Q: The target is a DUF771 domain-containing protein, possibly a single domain of it: MTETTAVDTNKLIEMVQQVLPNARIITDKKEAEAFDNFMANTEQATPRIWTLKEFSTLIYDQPKSTKRATAYLFSHRDELDINRPGGFINYDLTHNGWSIPAKELVEFDTQHQYHWR

The starting binder is an antibody Fv: VH: EVQLQESGPSLVKPSQTLSLTCSVTGDSISRGAWSWIRKFPGNKLEYMGYIYKNGSTYYHPSLKSRISITRDTSKNQHYLQLSSVTTEDTATYYCANYSFSYWGEGTLVTVSA VL: DIVLTQSPATLSVTPGDSVSLSCRASQSINDNLHWYQQKSHESPRLLIKYATELLSGIPSRFSGSGSGTDFTLSINSVETEDFGMYFCQQFKGWPSTFGGGTKLEIK

Modelled complex:
């Protein structure tokens, strides 16, 4: 029994590993759909700013809960907070909620290989 | 476990350049940010500046004309240079990581004729 | 620059006492404040991040409170190992600045 899509599979694995080098290979349909949606939003020429709900929906597939998205932001606050070296997310929230630069956050996660955790 | 260690001369003459090395083990200086802090006699702390993972530097405004922070990622070291020193630059010099959770042991530098 | 004023400059206490150390900022820094301990001949040790978050490995007798301009570090039942200097640091504004310190000493 032989994989008939080896060339396409290897190319996909290489692309994923360039973004997520230590991540498991994406075989879950939900994760693949979340990744595809993210890539489409990131490939746009204009910067994308996410709300917390958008971040949760696009990355965690959780449109009704922001628990995981919030946990990610606070567990990495030392690096993401705009008041810290290299940070770009404002943690001094008021009535406006989160304003999350999508491209920068994806690059951050990729560089550190946190795998959205 | 990240470890930082400062090294360099403990005595520098006025008008010379103070040069220190921070050697880092347990983490790569290609990630995060790496800081220099000094403690004056009398227990006053001053955040001198840092070098960010992309090589960009950020300096305390009062030192900007005299300070340079550089790095050698192949040696996993970053460096402090402070030019035109005076006796007021006598202090214990520390390096630290971006979260300030790891500090070097500190090195006393005395500026004296 | 944002000025941090720590008070008192010196606290003389007996082991077992509970103490509070004050740090006041010249303008609001929200929760952007760290607390450090520095014992004689040692490097600063980060105790508390973001005004209230106790770092792993720091004894639970330490706690932080406050937001905006007024911040407090509390030590519940001081132990002999707690004597030394305590500093606050703000990182809301550049340059980041430190308070002048409070010396905690044995009476």
């Amino acid at each position: 029994m032989t994989e008939t899509t080896a060339v396409d599979t290897n190319k996909l694995i290489e692309m994923v590993q360039q973004v997520l080098p230590n991540a498991r290979i994406i075989t879950d349909k939900k994760e693949a759909e979340a990744f595809d949606n993210f890539m489409a939003n990131t490939e746009q020429a204009t910067p994308r700013i996410w709300t917390l709900k958008e971040f949760s929906t696009l990355i965690y597939d959780q449109p009704k809960s922001t628990k995981r998205a919030t946990a990610y932001l606070f567990s990495h606050r030392d690096e993401l907070d705009i008041n810290r070296p290299g940070g770009f997310i404002n943690y001094d929230l008021t009535h406006n909620g989160w304003s999350i630069p999508a491209k920068e956050l994806v690059e951050f996660d990729t560089q550190h290989q946190y795998h959205w955790r | 476990e990240v470890q930082l260690q400062e090294s360099g001369p403990s005595l520098v003459k006025p008008s010379q350049t103070l040069s220190l090395t921070c050697s880092v083990t347990g983490d790569s200086i290609s990630r995060g940010a790496w800081s220099w802090i000094r403690k004056f006699p009398g227990n006053k702390l001053e955040y001198m500046g840092y070098i960010y993972k992309n090589g960009s530097t950020y300096y305390h405004p009062s030192l900007k004309s005299r300070i340079s922070i550089t790095r050698d990622t192949s040696k996993n070291q970053h460096y402090l240079q402070l030019s035109s020193v005076t006796t007021e630059d006598t202090a214990t010099y520390y390096c630290a990581n971006y979260s300030f959770s790891y500090w070097g042991e500190g090195t006393l530098v005395t500026v004296s004729a | 620059d944002i000025v941090l004023t720590q008070s008192p400059a010196t606290l003389s206490v007996t082991p077992g006492d509970s103490v509070s150390l004050s740090c006041r900022a010249s303008q609001s820094i929200n929760d952007n404040l760290h607390w450090y301990q520095q014992k004689s001949h040692e490097s600063p040790r980060l105790l508390i991040k973001y005004a209230t978050e106790l770092l792993s490995g720091i004894p639970s007798r330490f706690s932080g409170s406050g937001s905006g301009t007024d911040f407090t570090l509390s030590i519940n039942s001081v132990e002999t190992e707690d004597f030394g200097m305590y500093f606050c640091q703000q990182f809301k504004g550049w340059p980041s600045t430190f308070g002048g310190g409070t010396k905690l000493e044995i009476k």

Where do they meet?

A: The structures and binding effects described here are all computed, not measured. The site spans the target's helical residues Arg77, Asp78, Glu79, Gln111 and His112, and its loop residues Asp81, Asn83, Arg84, Pro85, Gly86, Tyr91 and Asp92. Antibody residues carry HC or LC, for heavy or light chain, and numbering runs sequentially along each chain. Each step is made from, and compared with, the baseline, meaning the best design so far.

Q: What's the binding outcome of LC His34 to Arg?

A: A large predicted reduction. The histidine, in CDR-L1, only grazes target Arg84, and with arginine there the complex cannot be modelled reliably. A longer, positive side chain may crowd and repel that target arginine.

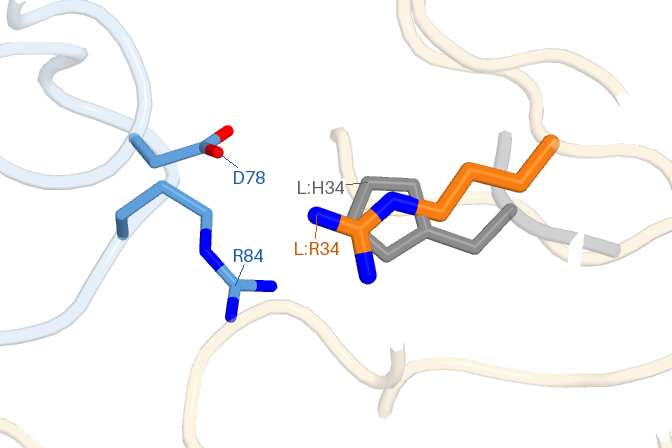
LC His34 to Arg near target Asp78 and Arg84, with the old side chain gray, the new one orange and target residues blue. In every panel, a dashed line is a polar contact in that particular model; the discussion ignores those that don't recur across predictions.

Q: Rate HC Lys53 to Gln: helps, hurts, or neutral?

A: It's predicted to hurt badly. This CDR-H2 lysine just brushes target Gln111 and His112, yet the variant has no dependable placement. Losing a positive charge may matter against an acid-rich site, but such faint contacts don't explain the drop.

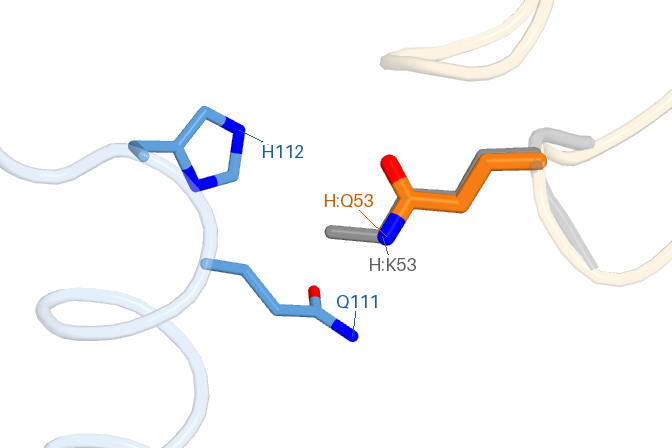
HC Lys53 to Gln, overlaid on the earlier pose, beside target Gln111 and His112.

Q: Characterise the binding outcome of LC Asp31 to Glu with LC Tyr50 to Lys.

A: Severely impaired binding is predicted. In the baseline, LC Asp31 in CDR-L1 forms a salt bridge with target Arg77, while LC Tyr50 in CDR-L2 lies against that arginine and hydrogen-bonds to target Asp78. No convincing complex emerges for the variant. Glutamate preserves the charge, so lysine replacing a ring beside an arginine seems the likelier problem, though neither edit is isolated.

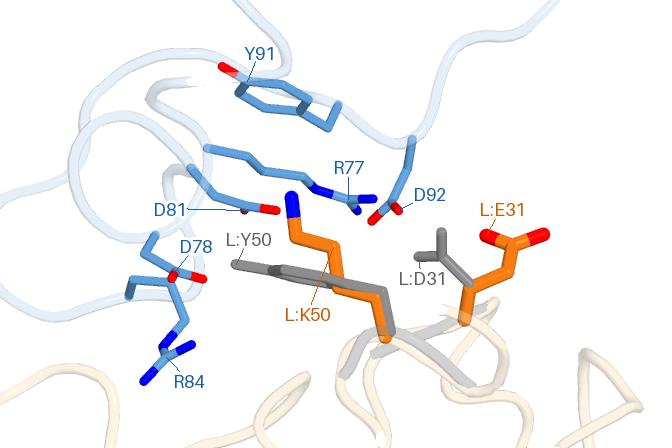
LC Asp31 to Glu and LC Tyr50 to Lys, overlaid on the earlier pose, near target Arg77, Asp78 and Asp92.

Q: Would HC Tyr50 to Arg plus HC Ser99 to Asp hurt how this binder sticks to the target?

A: Yes, it's predicted to hurt greatly. HC Tyr50 in CDR-H2 rests on target Pro85, and HC Ser99 in CDR-H3 touches target Asp78. The variant's position is unresolved. Either edit could be responsible: one removes an aromatic face suited to proline, and the other sets acid beside acid.

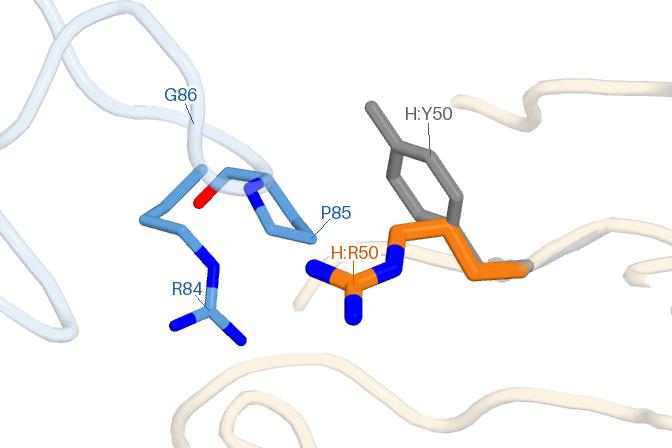
HC Tyr50 to Arg, overlaid on the earlier pose, with target Arg84, Pro85 and Gly86.

Q: Label HC Tyr98 to Asp with LC Asp31 to Glu as gain, loss, or neutral for binding.

A: Neutral, as modelled, so the starting design remains the baseline. HC Tyr98 in CDR-H3 leans on target Asp78 and Glu79. Aspartate loses that packing and brings like charge near Glu79, but keeps the backbone hydrogen bond to target Arg84. LC Glu31 preserves the bridge to target Arg77 while approaching the target's negative Asp92.

Elsewhere, HC Arg31 meets target Gln111, HC Ser99 gains a backbone hydrogen bond to target Arg84, and HC Tyr52 trades packing against target Pro85 for a bond to the Gly86 backbone. LC Asn30 stops packing against target Asp92, and LC Tyr50 loses its bond to target Asp78. These shifts may roughly cancel.

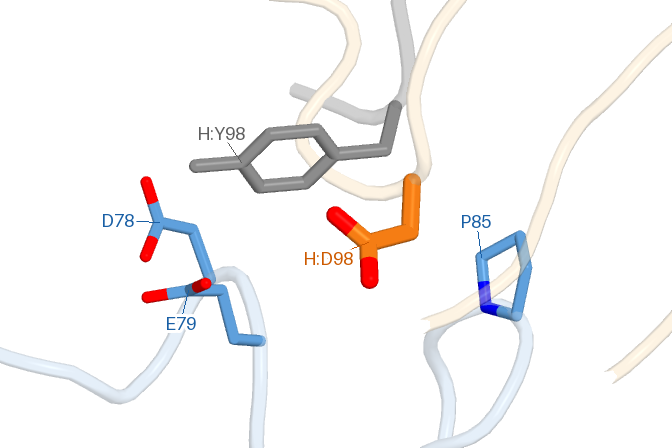
HC Tyr98 to Asp with target Asp78, Glu79 and Pro85.

Q: Is the LC Lys92 to Asn variant a stronger binder than the baseline?

A: No, it's predicted to be far weaker. This CDR-L3 lysine makes only glancing contact with target Asn83 and Asp92, and the variant cannot be placed with confidence. Its charge may offset nearby acids, though direct contacts leave the result unexplained.

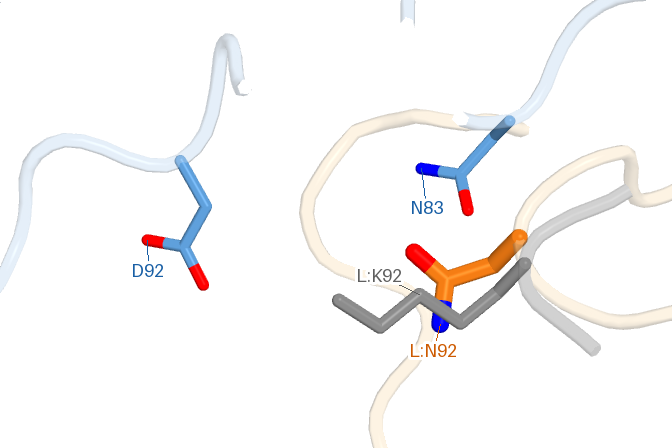
LC Lys92 to Asn beside target Asn83 and Asp92.

Q: What's the binding outcome of LC Asp31 to Trp?

A: A large computed reduction. Tryptophan cannot supply the aspartate's salt bridge to target Arg77, and no reliable bound arrangement remains. Since glutamate keeps that bridge in the neutral step, lost charge, added bulk or both are plausible causes.

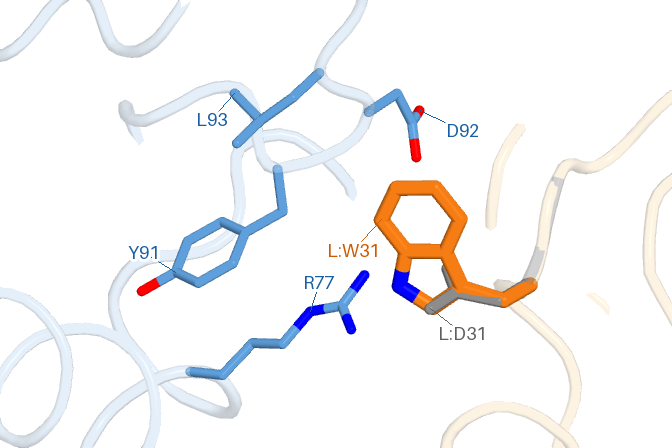
LC Asp31 to Trp, overlaid on the earlier pose, near target Arg77, Tyr91 and Asp92.

Q: Rate HC Lys53 to Tyr: helps, hurts, or neutral?

A: It hurts heavily in the prediction. The lysine's slight contact with target Gln111 and His112 gives way to an uncertain complex. An aromatic ring fares like glutamine, hinting that something about lysine matters beyond its visible contacts.

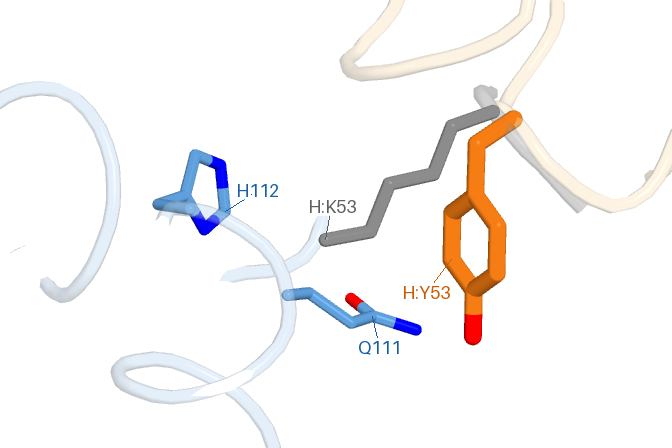
HC Lys53 to Tyr, overlaid on the earlier pose, beside target Gln111 and His112.

Q: Characterise the binding outcome of LC Asn32 to Tyr.

A: Improved binding is predicted, and the edit enters the baseline. The CDR-L1 asparagine packs against and hydrogen-bonds to target Asn83. Tyrosine does the same and extends both kinds of contact to target Asp81. Its longer reach, broad ring and hydroxyl probably outweigh the packing that LC Asn30 loses against target Asp92.

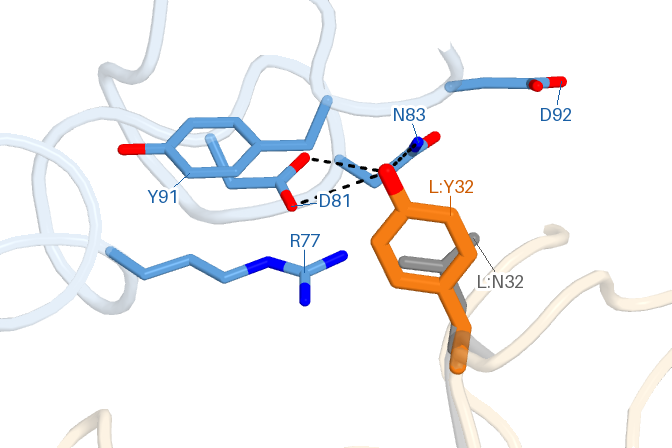
LC Asn32 to Tyr among target Arg77, Asp81, Asn83 and Tyr91.

Q: Would HC Lys53 to Arg hurt how this binder sticks?

A: Yes, it's predicted to hurt. In this baseline the lysine only skims target His112, whereas arginine hydrogen-bonds to target Gln111. Keeping the charge and adding a bond is apparently not enough, and the contacts don't reveal why.

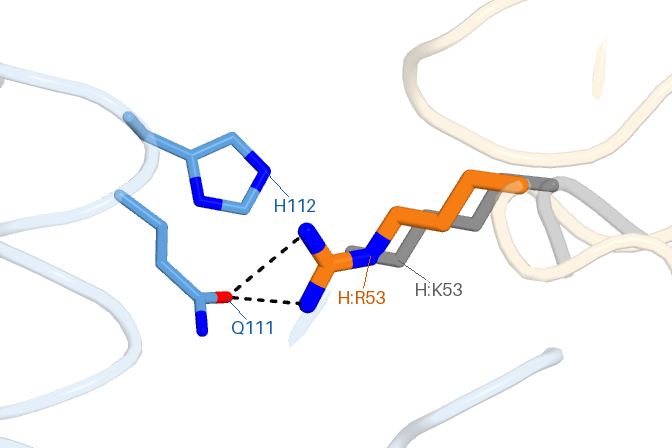
HC Lys53 to Arg beside target Gln111 and His112.

Q: Label the LC Tyr32 to Gln variant as gain, loss, or neutral.

A: A predicted loss. Glutamine still hydrogen-bonds to target Asp81 and touches target Asn83, but gives up the packing against Asp81 and the bond to Asn83. A flexible amide seems less able than a rigid ring to engage this loop fully.

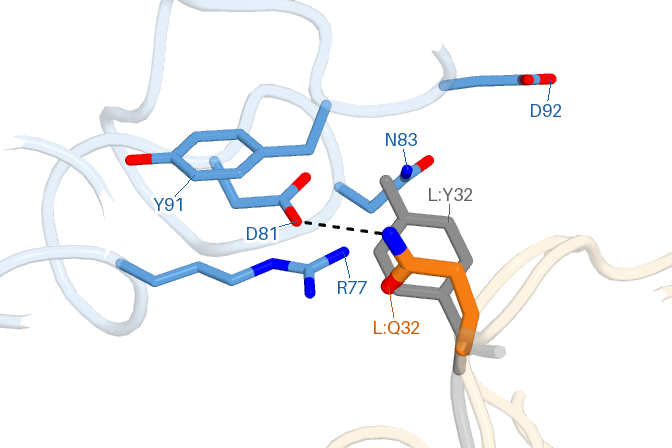
LC Tyr32 to Gln among target Arg77, Asp81, Asn83 and Tyr91.

Q: Is the LC Asn30 to Arg variant a stronger binder than the baseline?

A: No, it's modelled as weaker. The CDR-L1 asparagine hydrogen-bonds to target Asp92, and arginine substitutes packing and a salt bridge. That looks attractive, so the contacts don't account for the result. Immobilising a long, charged side chain and stripping away its water may cost more than the bridge returns.

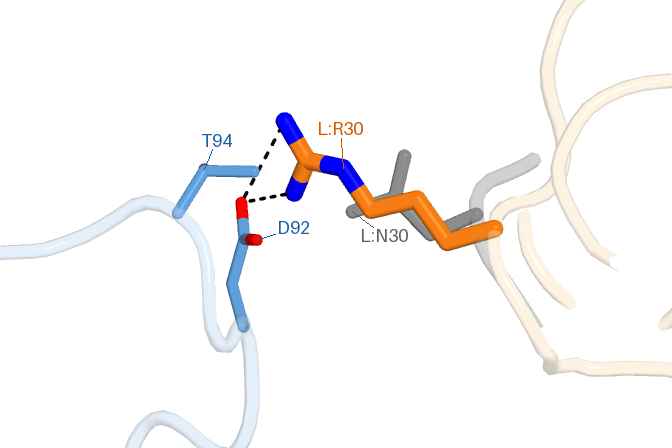
LC Asn30 to Arg near target Asp92 and Thr94.

Q: What's the binding outcome of LC Lys49 to Tyr with LC Tyr50 to Val?

A: A steep predicted reduction. LC Lys49, a framework residue, forms a salt bridge with target Asp78, while LC Tyr50 bonds to that acid and lies against target Arg77. The variant has no trustworthy pose. Removing the charge and the neighbouring ring together probably undermines this patch, but their shares cannot be separated.

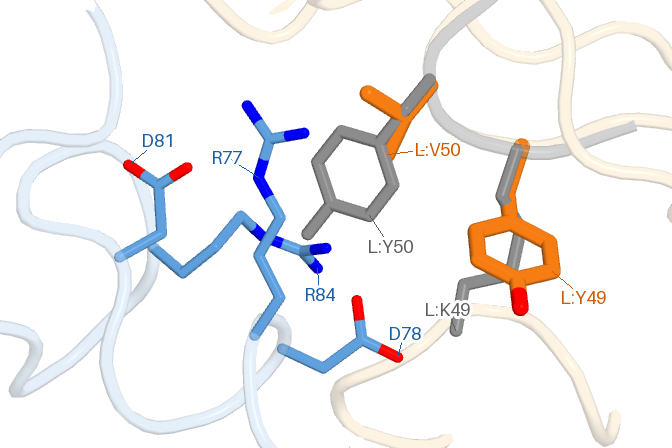
LC Lys49 to Tyr and LC Tyr50 to Val, overlaid on the earlier pose, near target Arg77 and Asp78.

Q: Rate HC Tyr98 to Asn with LC Trp94 to Gln: helps, hurts, or neutral?

A: It's predicted to help greatly, and both edits join the baseline. HC Asn98 exchanges tyrosine's packing against target Asp78 and Glu79 for a hydrogen bond to the Asp78 backbone, keeping the backbone bond to target Arg84. A small neutral amide may suit this acidic spot without the repulsion aspartate brings. LC position 94, in CDR-L3, has no persistent target contact before or after, but could affect loop shape, so neither edit earns the credit alone.

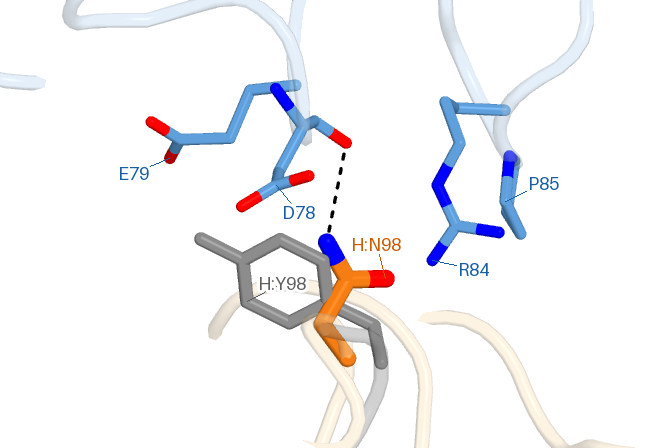
HC Tyr98 to Asn with target Asp78, Glu79, Arg84 and Pro85.

Q: Characterise the binding outcome of HC Tyr52 to Asp with LC Tyr32 to Asn.

A: Impaired binding is expected. HC Tyr52 in CDR-H2 covers target Pro85 and Gly86, whereas aspartate makes no lasting contact. The restored LC Asn32 keeps target Asn83 and bonds to target Asp92, but lets go of Asp81. Elsewhere, HC Arg31 meets target His112, HC Phe100 meets target Arg84, and LC Asp31 sits near the like-charged target Asp92. Losing either ring could contribute, and the reversal undoes an earlier gain.

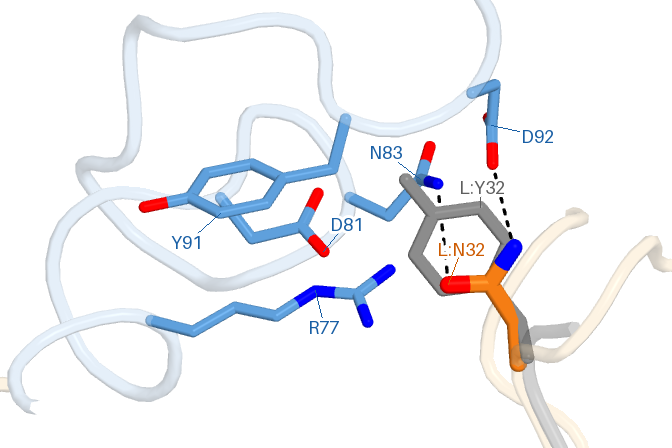
LC Tyr32 to Asn among target Asp81, Asn83 and Asp92.

Q: Would LC Tyr50 to Asn hurt how this binder sticks?

A: Yes, it's predicted to hurt severely. Asparagine still touches target Arg77, but the hydrogen bond to target Asp78 disappears. Tyrosine's length and flat ring probably let it serve both neighbours at once, which fits the poor showing of the pairs with lysine or valine here.

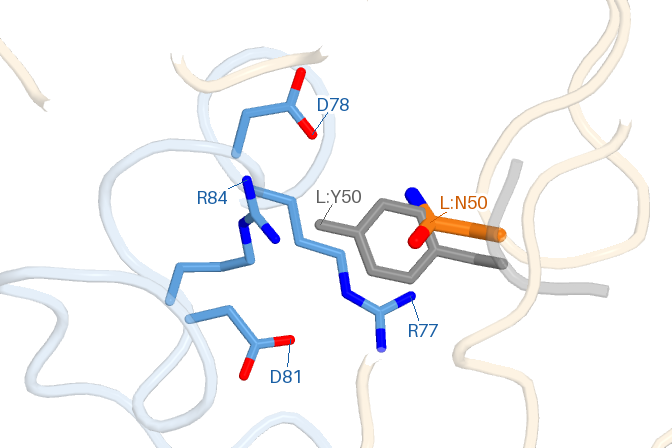
LC Tyr50 to Asn near target Arg77, Asp78, Asp81 and Arg84.

Q: Which design comes out best overall?

A: The one carrying LC Asn32 to Tyr, HC Tyr98 to Asn and LC Trp94 to Gln: VH: EVQLQESGPSLVKPSQTLSLTCSVTGDSISRGAWSWIRKFPGNKLEYMGYIYKNGSTYYHPSLKSRISITRDTSKNQHYLQLSSVTTEDTATYYCANNSFSYWGEGTLVTVSA VL: DIVLTQSPATLSVTPGDSVSLSCRASQSINDYLHWYQQKSHESPRLLIKYATELLSGIPSRFSGSGSGTDFTLSINSVETEDFGMYFCQQFKGQPSTFGGGTKLEIK

Its predicted binding is far better than the starting design's, although confidence in the modelled interface is only moderate.

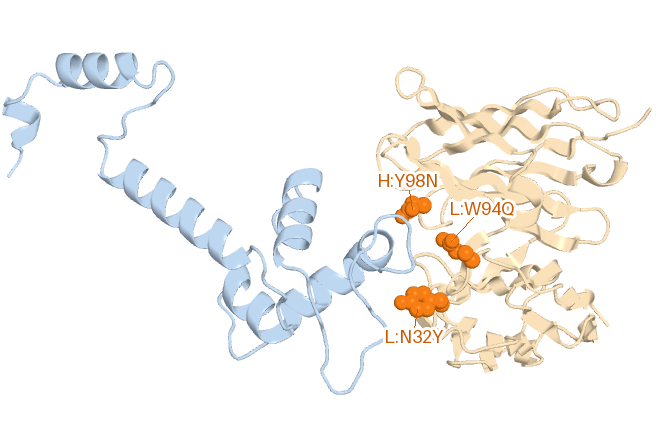
The whole final complex, with the target pale blue, the binder pale orange and side chains that differ from the start as orange spheres.

Q: What does this target want from a binder?

A: The predictions favor a close chemical match to target Arg77 and Asp78: an acid at LC 31, lysine at LC 49 and tyrosine at LC 50. Along the target's loops, they favor tyrosine at LC 32 to span Asp81 and Asn83, and asparagine at LC 30 for Asp92. Aromatic rings cover the stretch between, with LC Phe91 on target Arg84, and HC Tyr50 and HC Tyr52 joining the small HC Ala33 around target Pro85. Asparagine at HC 98, bonding to the target backbone, is favored together with glutamine at LC 94.

The support is uneven, since LC Lys49, HC Tyr50 and HC Tyr52 change only in paired edits, and LC Phe91 and HC Ala33 never change.

The predictions discourage shortening the tyrosines at LC 32 and LC 50, putting tryptophan at LC 31, or introducing arginine at LC 30 or LC 34. They also favor keeping HC Lys53 and LC Lys92. At this site, a faint contact does not make a residue safe to replace, and a new salt bridge does not guarantee better predicted binding.